Biochemist: The target is tubulin polymerization-promoting protein family member 3, from Euteleosteomorpha: MAESGHREQLLASFQRFAVHGDAKASGRELNGKNWAKLCKDCRVADGKAVTATEVDIVFSKVKQKASRVLTFEEFQRALEELAPKRFKGQSKEEALESMSQLVEGQEPTNAGVTVRPPPDLLQTSSRPPPPSPPLDLL

The starting design is a 65-residue minibinder: NPPEELYNRAFREFLLALLEYLIRNSKGRKRREFRILLKALYEEETLDIDFLMMIYRRIRVIAAQ

Here is the predicted structure of the unmutated complex.
């Protein structure tokens, strides 16, 4: 049945990205870095309809509070959230099918290995103090 | 535990004010991206520090473009 094989291929793609760059990863949890890489490599994030901003927002939206990873179920919900944004003018069912086709069978790329600064420069603390507002807002 | 909640509430208020400022002082793609973040921040009712830090990180990335 196409739906059953479809889910298996989607799970396999999720697992390949979940273990990417981490020899100790279980493959059951997808961290934010590898979620963003999945979206980029699979062209879920195309820089037009779906940008890195929306990729980060949906990750935070579907994950459990205090978690820094997605389960497969949460990953599926993230794709459901992005599908109508990525494939405008399609029905929800068509958009989700198109989204699934982008992701199925994909493997993490090693091309262009780390050509930009790590995003951890922007993640300075897990418990920041409230910053002062800019002076021009006062 | 109230001090943590107070810090996170103050941080959320700062991010709201920052985004409103940036929306007023940007145009085109940057403004659209800041509006996306502002909407996400309004929709998030909990004071989850990981979410707030994500908003701040995205603001810095967008502003640097």
């Amino acid at each position: 049945m196409a739906e059953s094989g479809h889910r298996e291929q989607l799970l396999a793609s999720f697992q390949r990205f979940a273990v990417h760059g981490d020899a100790k990863a279980s493959g059951r949890e997808l961290n934010g870095k590898n979620w963003a890489k999945l979206c980029k490599d699979c062209r879920v994030a195309d820089g037009k309809a779906v940008t890195a901003t929306e990729v980060d927002i949906v990750f935070s939206k579907v994950k459990q509070k205090a978690s820094r990873v997605l389960t497969f179920e949460e990953f599926q919900r993230a794709l459901e959230e992005l599908a109508p944004k990525r494939f405008k003018g399609q029905s929800k069912e068509e958009a989700l099918e198109s989204m699934s086709q982008l992701v199925e069978g994909q493997e993490p790329t090693n091309a262009g290995v780390t050509v930009r600064p790590p995003p951890d420069l922007l993640q300075t603390s897990s418990r920041p103090p409230p910053p002062s507002p800019p002076l021009d807002l006062l | 535990n109230p001090p943590e909640e107070l810090y996170n509430r103050a941080f959320r208020e700062f991010l709201l004010a920052l985004l409103e400022y940036l929306i007023r002082n940007s145009k085109g793609r940057k403004r659209r991206e800041f509006r996306i973040l502002l909407k996400a921040l309004y929709e998030e009712e909990t004071l989850d520090i990981d979410f707030l830090m994500m908003i701040y990180r995205r603001i810095r990335v967008i502003a640097a473009q």

Where do they meet?

Structural biologist: The binder's second and third helices lie against the target helix spanning Ala52 to Ser60. The loop between them reaches target Lys63 and Lys65, while the first helix touches target Pro134 in a proline-rich stretch. All structures and binding outcomes here are predictions, unsupported by affinity measurements.

Biochemist: What happens with Arg35Gln, Ile36Arg, Met53Glu and Arg58Gln in the binder?

Structural biologist: This variant is predicted to bind far worse than the start, and cannot be placed reliably. Binder Arg58, in the third helix, had packed against target Ala52, hydrogen-bonded to Thr53 and formed a salt bridge with Asp56. Neutral glutamine cannot keep that bridge, a plausible cause among several changes.

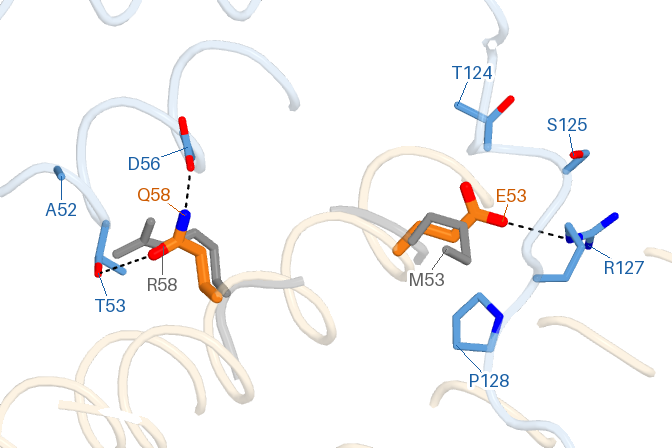
Arg58Gln and Met53Glu with target Ala52, Thr53 and Asp56; old side chains are gray, new ones orange and target residues blue. Dashes in these pictures mark polar contacts in a single prediction; the description keeps to bonds found in a majority of the models.

Biochemist: And Tyr7Leu, Asp50Asn, Phe51Trp and Val61Leu?

Structural biologist: They are expected to reduce affinity. The pose shifts, and the larger Trp51 packs against target Ile57 and Ser60. However, Asn50 gives up the salt bridge to target Arg68 and only grazes Lys65, which may outweigh that gain.

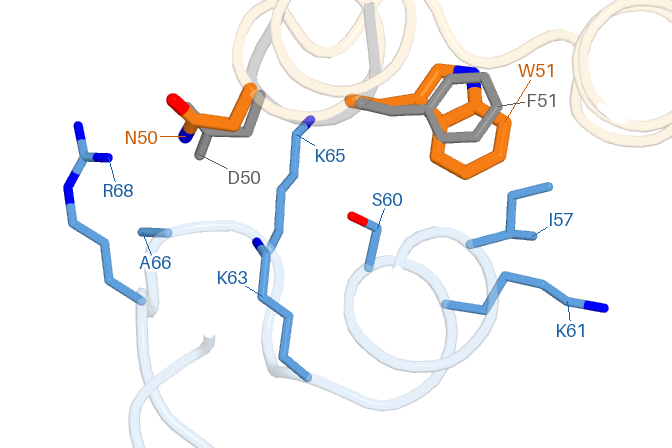
Phe51Trp and Asp50Asn with target Ile57, Ser60 and Arg68, the old binder overlaid on the new pose.

Biochemist: What about Ile49Leu, Arg58Gln and Arg60Met?

Structural biologist: The predicted effect is strongly negative, with no dependable pose. Of these third-helix residues, only Arg58 had steady target contacts, so suspicion again falls on its replacement.

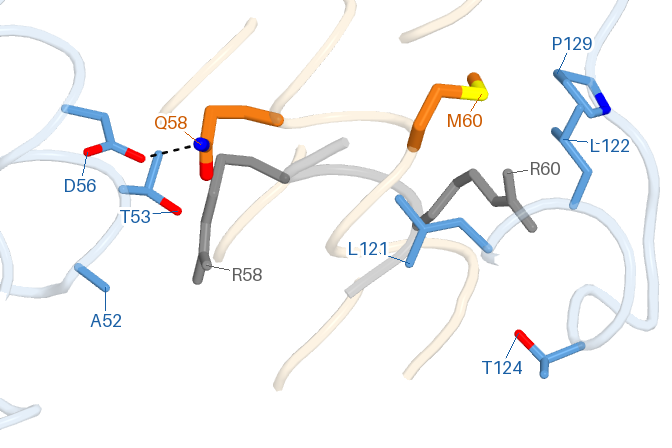
Arg58Gln and Arg60Met with target Ala52, Thr53, Asp56 and Leu122.

Biochemist: How do Glu4Tyr, Glu33Ala, Met53Gln and Val61Ile fare?

Structural biologist: By the model, this variant is much less likely to bind. Glu33, in the binder's second helix, had hydrogen-bonded to target Thr51 and Thr53, which alanine's side chain cannot do. The pose moves and binder Arg58 also loses its bond to Thr53, suggesting these interactions support each other.

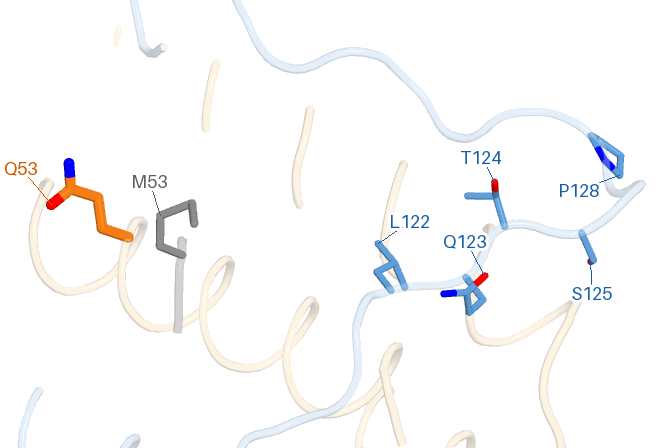
Met53Gln with target Leu122, Gln123 and Thr124.

Biochemist: Phe14Leu, Ile36Thr and Glu43Arg?

Structural biologist: Together they are predicted to diminish binding. Leu14 loses the contact with target Pro134, and Thr36 merely brushes Thr53 and Glu54, where isoleucine had packed. Arg43 brings positive charge near target Lys61, and binder Glu33 lets go of Thr51. Any of these could contribute; the start remains the running best.

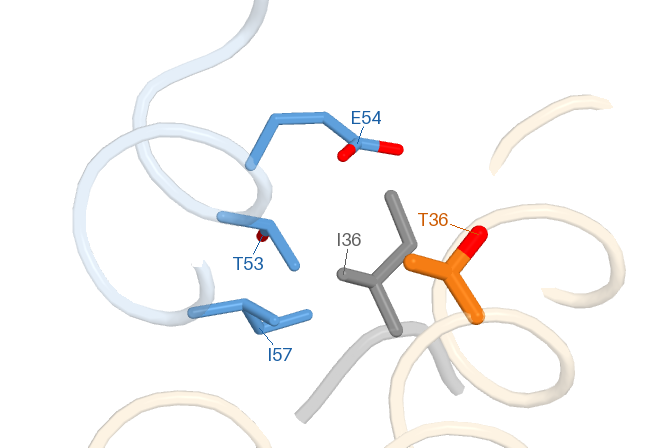
Ile36Thr with target Thr53, Glu54 and Ile57.

Biochemist: What do Phe14Tyr, Ile36Arg, Asp48Glu and Tyr56Ala do?

Structural biologist: They are predicted to boost binding, and become the running best. Arg36 trades packing for a salt bridge with target Glu54. In the binder's loop, Glu48 keeps the bridge to target Lys63 and, perhaps through its extra length, packs against Lys65 and hydrogen-bonds to Ala66's backbone. Tyr14 rests on target Pro133 rather than Pro134. The credit cannot be divided.

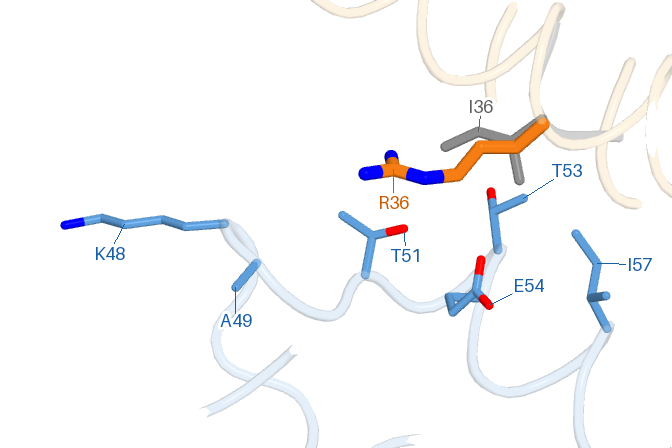
Ile36Arg with target Thr53, Glu54 and Ile57.

Biochemist: Building on that, Asn1Ser, Tyr7Arg and Tyr42Arg?

Structural biologist: This variant is predicted to bind better and takes over as the running best. The contacts don't explain why: none of these positions steadily touches the target before or after, and binder Tyr14 slips off target Pro133.

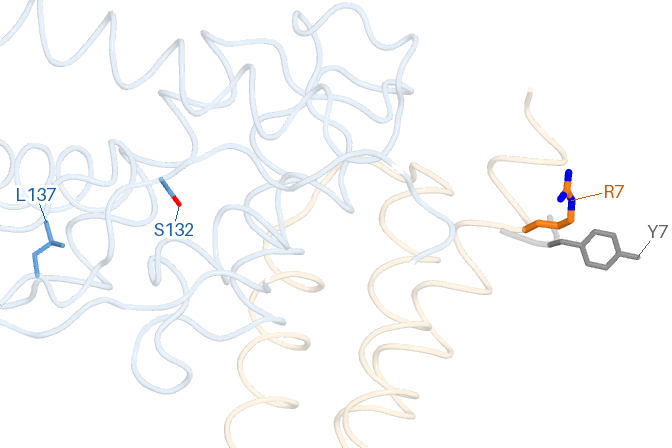
Tyr7Arg with target Ser132 and Leu137.

Biochemist: Then Glu33Leu, Arg36Ala and Arg58Gln?

Structural biologist: Affinity is expected to drop sharply, and no trustworthy pose emerges. All three original side chains contacted target Thr53, so the variant probably strips too much from one patch.

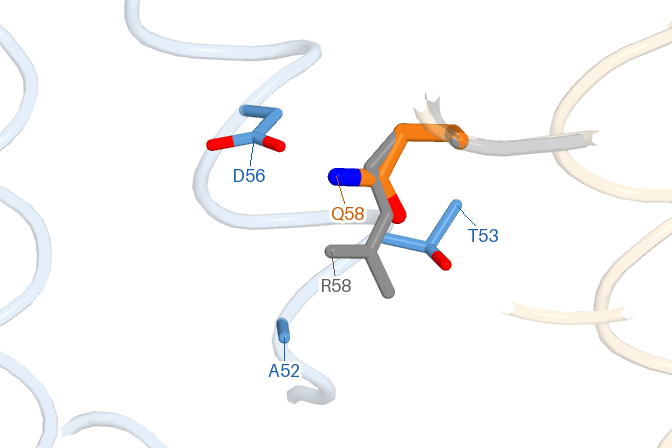
Arg58Gln with target Ala52, Thr53 and Asp56, the variant overlaid on the earlier pose.

Biochemist: What of Phe11Met, Arg29Phe, Lys30Ala and Met53Glu?

Structural biologist: The predicted effect is positive, making this the running best. None of these positions had a steady contact. Now Met11 packs against target Leu137 and Phe29 against Thr51, and in the shifted pose the first helix lies along the target's prolines. The added nonpolar contact plausibly helps.

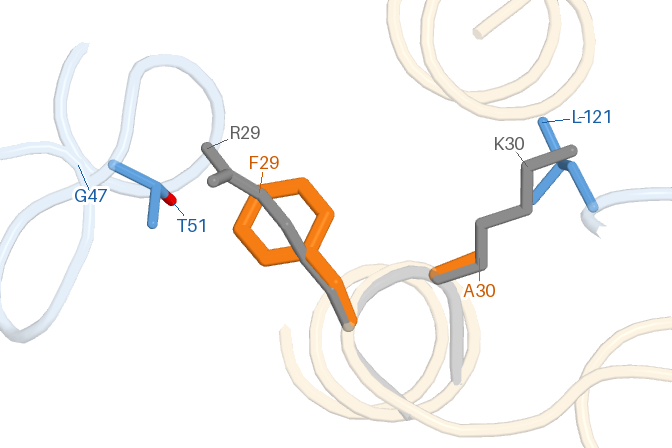
Arg29Phe and Lys30Ala with target Gly47 and Thr51, the old binder overlaid on the new pose.

Biochemist: Tyr14His, Ala30Met, Glu33Ser and Leu37Glu?

Structural biologist: The model finds binding far less likely and gives no reliable pose. Tyr14 had covered target Pro131 through Pro134, Glu33 had bonded to Thr51 and Thr53, and Leu37 had packed on Thr53 and Ile57. A carboxylate probably suits that last, largely nonpolar spot poorly.

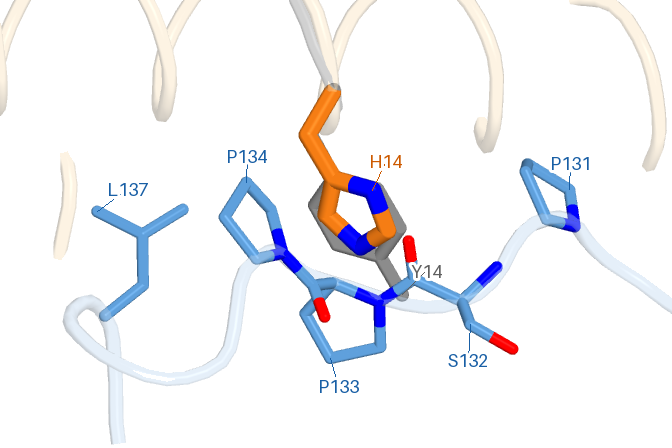
Tyr14His with target Pro131 through Pro134, the variant overlaid on the earlier pose.

Biochemist: How about Leu18Lys, Arg36Met, Ala63Asn and Ala64Val?

Structural biologist: Predicted binding is essentially unchanged, so the running best stays. Binder positions 18 and 63 lose their packing on target Pro131 and Leu122. Met36 gives up the salt bridge but packs against target Glu54 and Ile57, which may compensate.

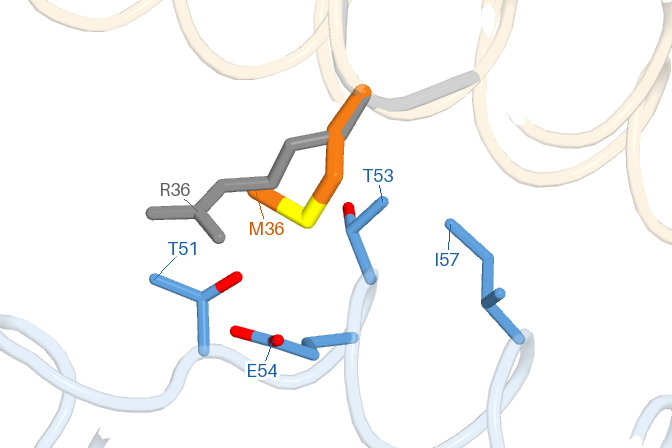
Arg36Met with target Thr53, Glu54 and Ile57, the old binder overlaid on the new pose.

Biochemist: And Tyr14Phe, Leu37Tyr and Ala63Met?

Structural biologist: This variant is predicted to bind much worse, and its placement is uncertain. Phenylalanine keeps the ring at 14 and was there at the start. I suspect the added bulk where Leu37 met target Thr53 and Ile57, or where Ala63 met Leu122.

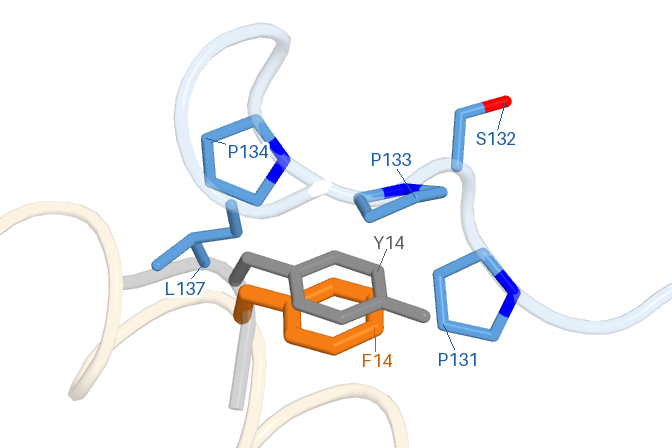
Tyr14Phe with target Pro131 through Pro134 and Leu137.

Biochemist: What comes of Tyr21Glu, Phe29Tyr and Glu33Lys?

Structural biologist: They are predicted to diminish binding greatly. Tyr21 had lain along target Pro128 through Pro131, hydrogen-bonding to Pro128's backbone; glutamate keeps none of this. Tyr29 loses the packing on target Thr51, and Lys33 scarcely reaches Thr51 and Thr53. As the pose shifts, binder Arg36 nears the like-charged target Lys85.

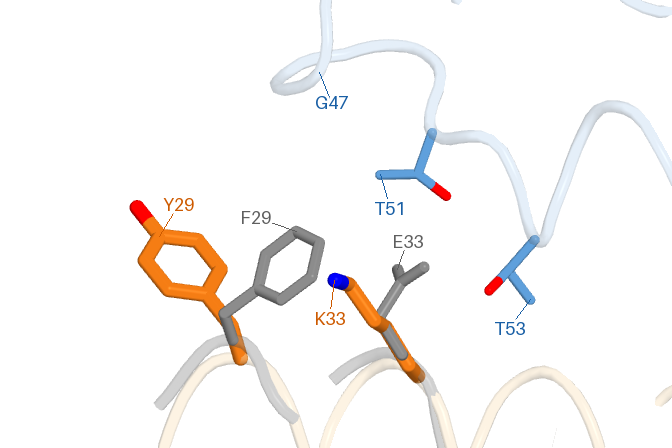
Glu33Lys and Phe29Tyr with target Gly47, Thr51 and Thr53.

Biochemist: Tyr14Trp, Ala17Met, Tyr21Val and Ala64Leu?

Structural biologist: The predicted effect is about neutral, leaving the running best in place. Yet none of the new residues holds a steady contact, though both tyrosines had lined the target's prolines. That packing may be dispensable, which points toward the second-helix changes in the previous variant.

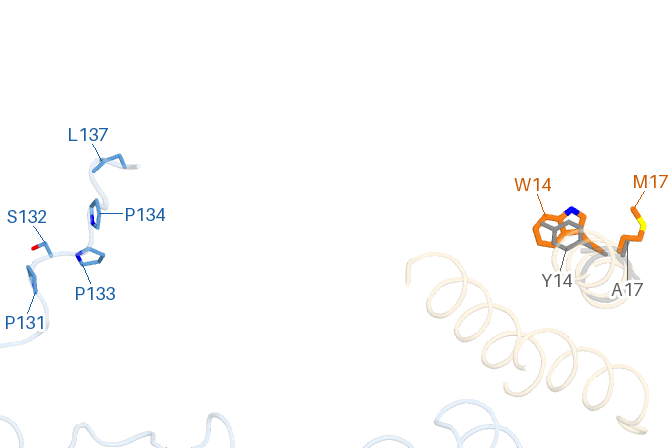
Tyr14Trp and Ala17Met with target Pro131 through Pro134.

Biochemist: What about Ala10Glu, Leu22Ala, Phe29Trp and Arg36His?

Structural biologist: Binding is less likely, by the model. Ala22 loses leucine's contact with target Leu122, and Trp29 only skims Thr51. His36 packs on target Ile57 instead of bridging to Glu54. Since Met36 was tolerated without that bridge, the combined losses may be responsible.

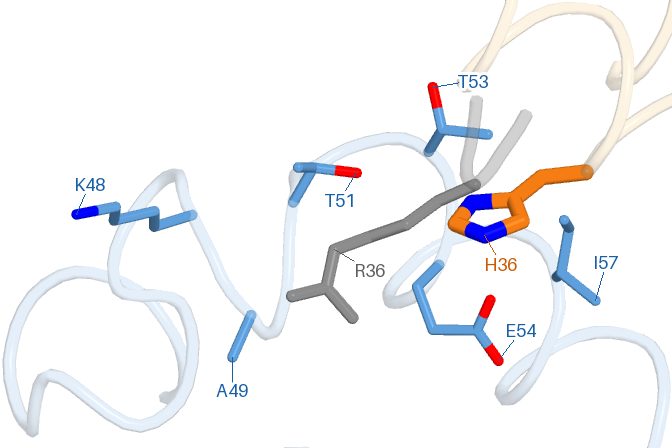
Arg36His with target Thr53, Glu54 and Ile57.

Biochemist: Arg24Lys, Phe29His, Glu48Arg and Arg58Gln?

Structural biologist: They are expected to reduce affinity severely, and no convincing pose remains. Glu48 had paired with target Lys63 and packed on Lys65, both of which should repel arginine. Gln58 again removes the charge facing target Asp56.

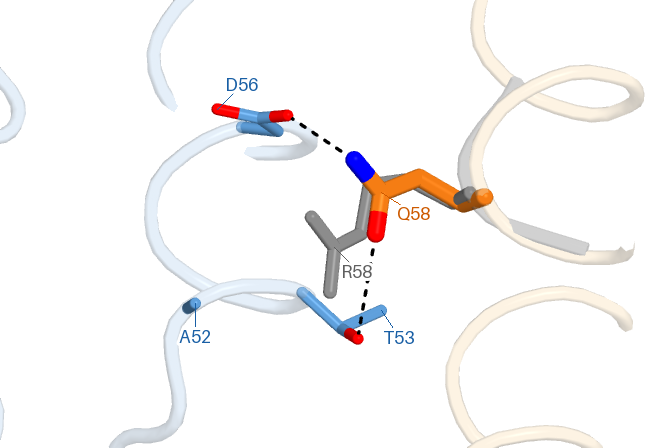
Arg58Gln with target Ala52, Thr53 and Asp56.

Biochemist: How do Met11Leu, Lys27Arg, Glu33Thr and Arg57Lys compare?

Structural biologist: Predicted binding holds roughly steady, and the running best is retained. Lys57 preserves arginine's salt bridge to target Asp56, while Leu11 loses contact with Leu137. Thr33 forfeits the hydrogen bonds but packs against target Thr53, so those bonds appear not to be indispensable.

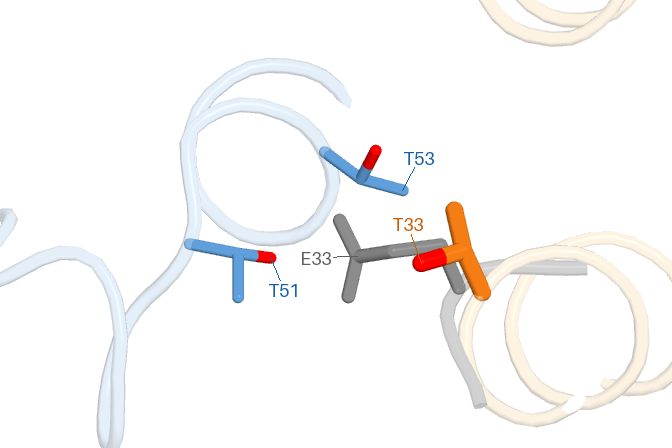
Glu33Thr with target Thr51 and Thr53.

Biochemist: And Ala10Thr, Ala17Met, Asn25Leu and Ile62Phe?

Structural biologist: The variant is predicted to bind worse. Leu25 loses asparagine's packing on target Arg127, and positions 10 and 17 lose faint proline contacts. Phe62 just grazes target Thr53, as isoleucine did, while binder Leu37 comes off Ile57. No single cause stands out.

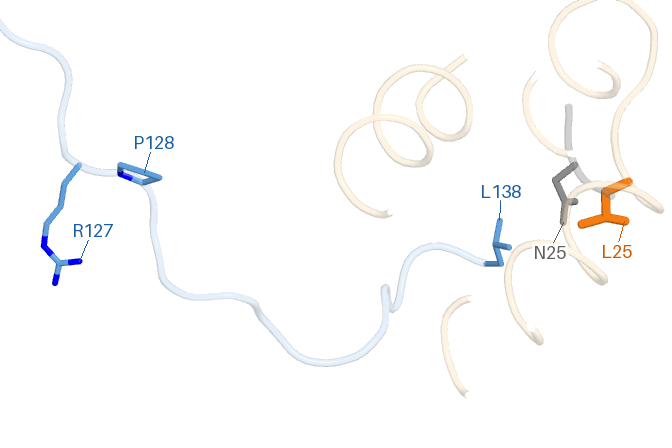
Asn25Leu with target Arg127 and Pro128.

Biochemist: What happens with Lys27Arg, Glu33Tyr and Arg58His?

Structural biologist: The predicted effect is heavily negative. His58 hydrogen-bonds to target Thr53 and Asp56 but forms no salt bridge. Tyr33 packs on target Thr51 without hydrogen bonding, and binder Phe29 and Leu37 lose contacts. Lys27Arg was tolerated earlier, so the other two are likelier causes.

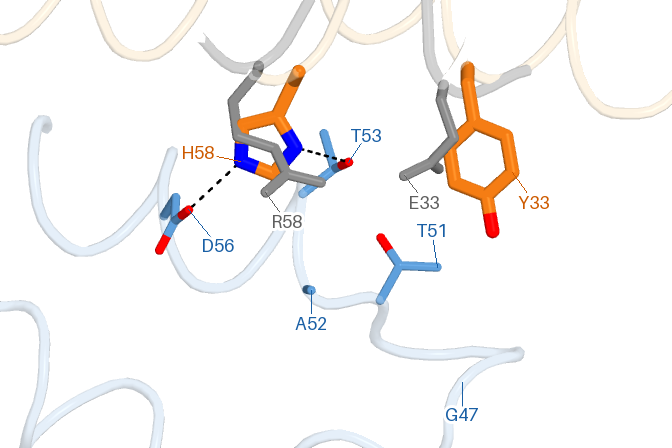
Arg58His and Glu33Tyr with target Thr51, Thr53 and Asp56.

Biochemist: Which design comes out on top?

Structural biologist: The one completed by Phe11Met, Arg29Phe, Lys30Ala and Met53Glu, which also carries the Phe14Tyr and Asn1Ser sets. It is predicted to bind far better than the start, with a confidently modelled interface.

Its sequence is: SPPEELRNRAMREYLLALLEYLIRNSKGFARREFRRLLKALREEETLEIDFLEMIARRIRVIAAQ

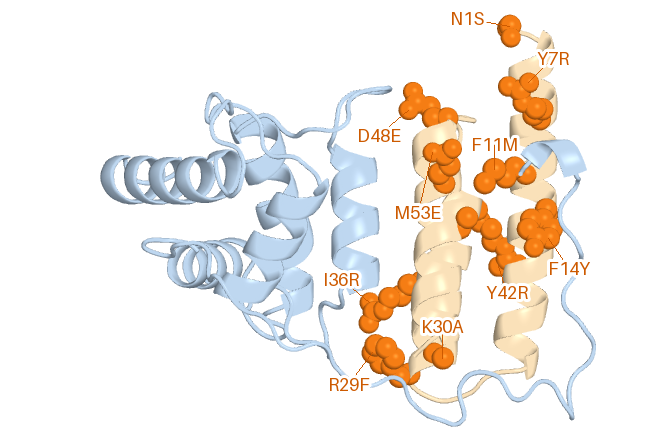
The final complex, target pale blue and binder pale orange, with side chains that differ from the start as orange spheres.

Biochemist: So what does this target want from a binder?

Structural biologist: The predictions favor a close fit around target Thr51 through Ile57. Binder Arg58 looks central, pairing with target Asp56 and bonding to Thr53: every variant replacing it is predicted to bind far worse, although none changes it alone. Glutamate suits binder position 33, with threonine the only tolerated alternative tried.

Around these, the favored binder residues are phenylalanine at 29, arginine or methionine at 36, leucine at 37 and a positive charge at 57. Acidic side chains at 48 and 50 complement target Lys63. Binder Tyr14, Leu18 and Tyr21 follow the target's prolines, but seem more replaceable.

The predictions argue against losing the charge at binder position 58, putting charge or extra bulk at 37, or facing the target's lysines with arginine at 43 or 48. Each of these lessons is inferred from substitutions made in groups.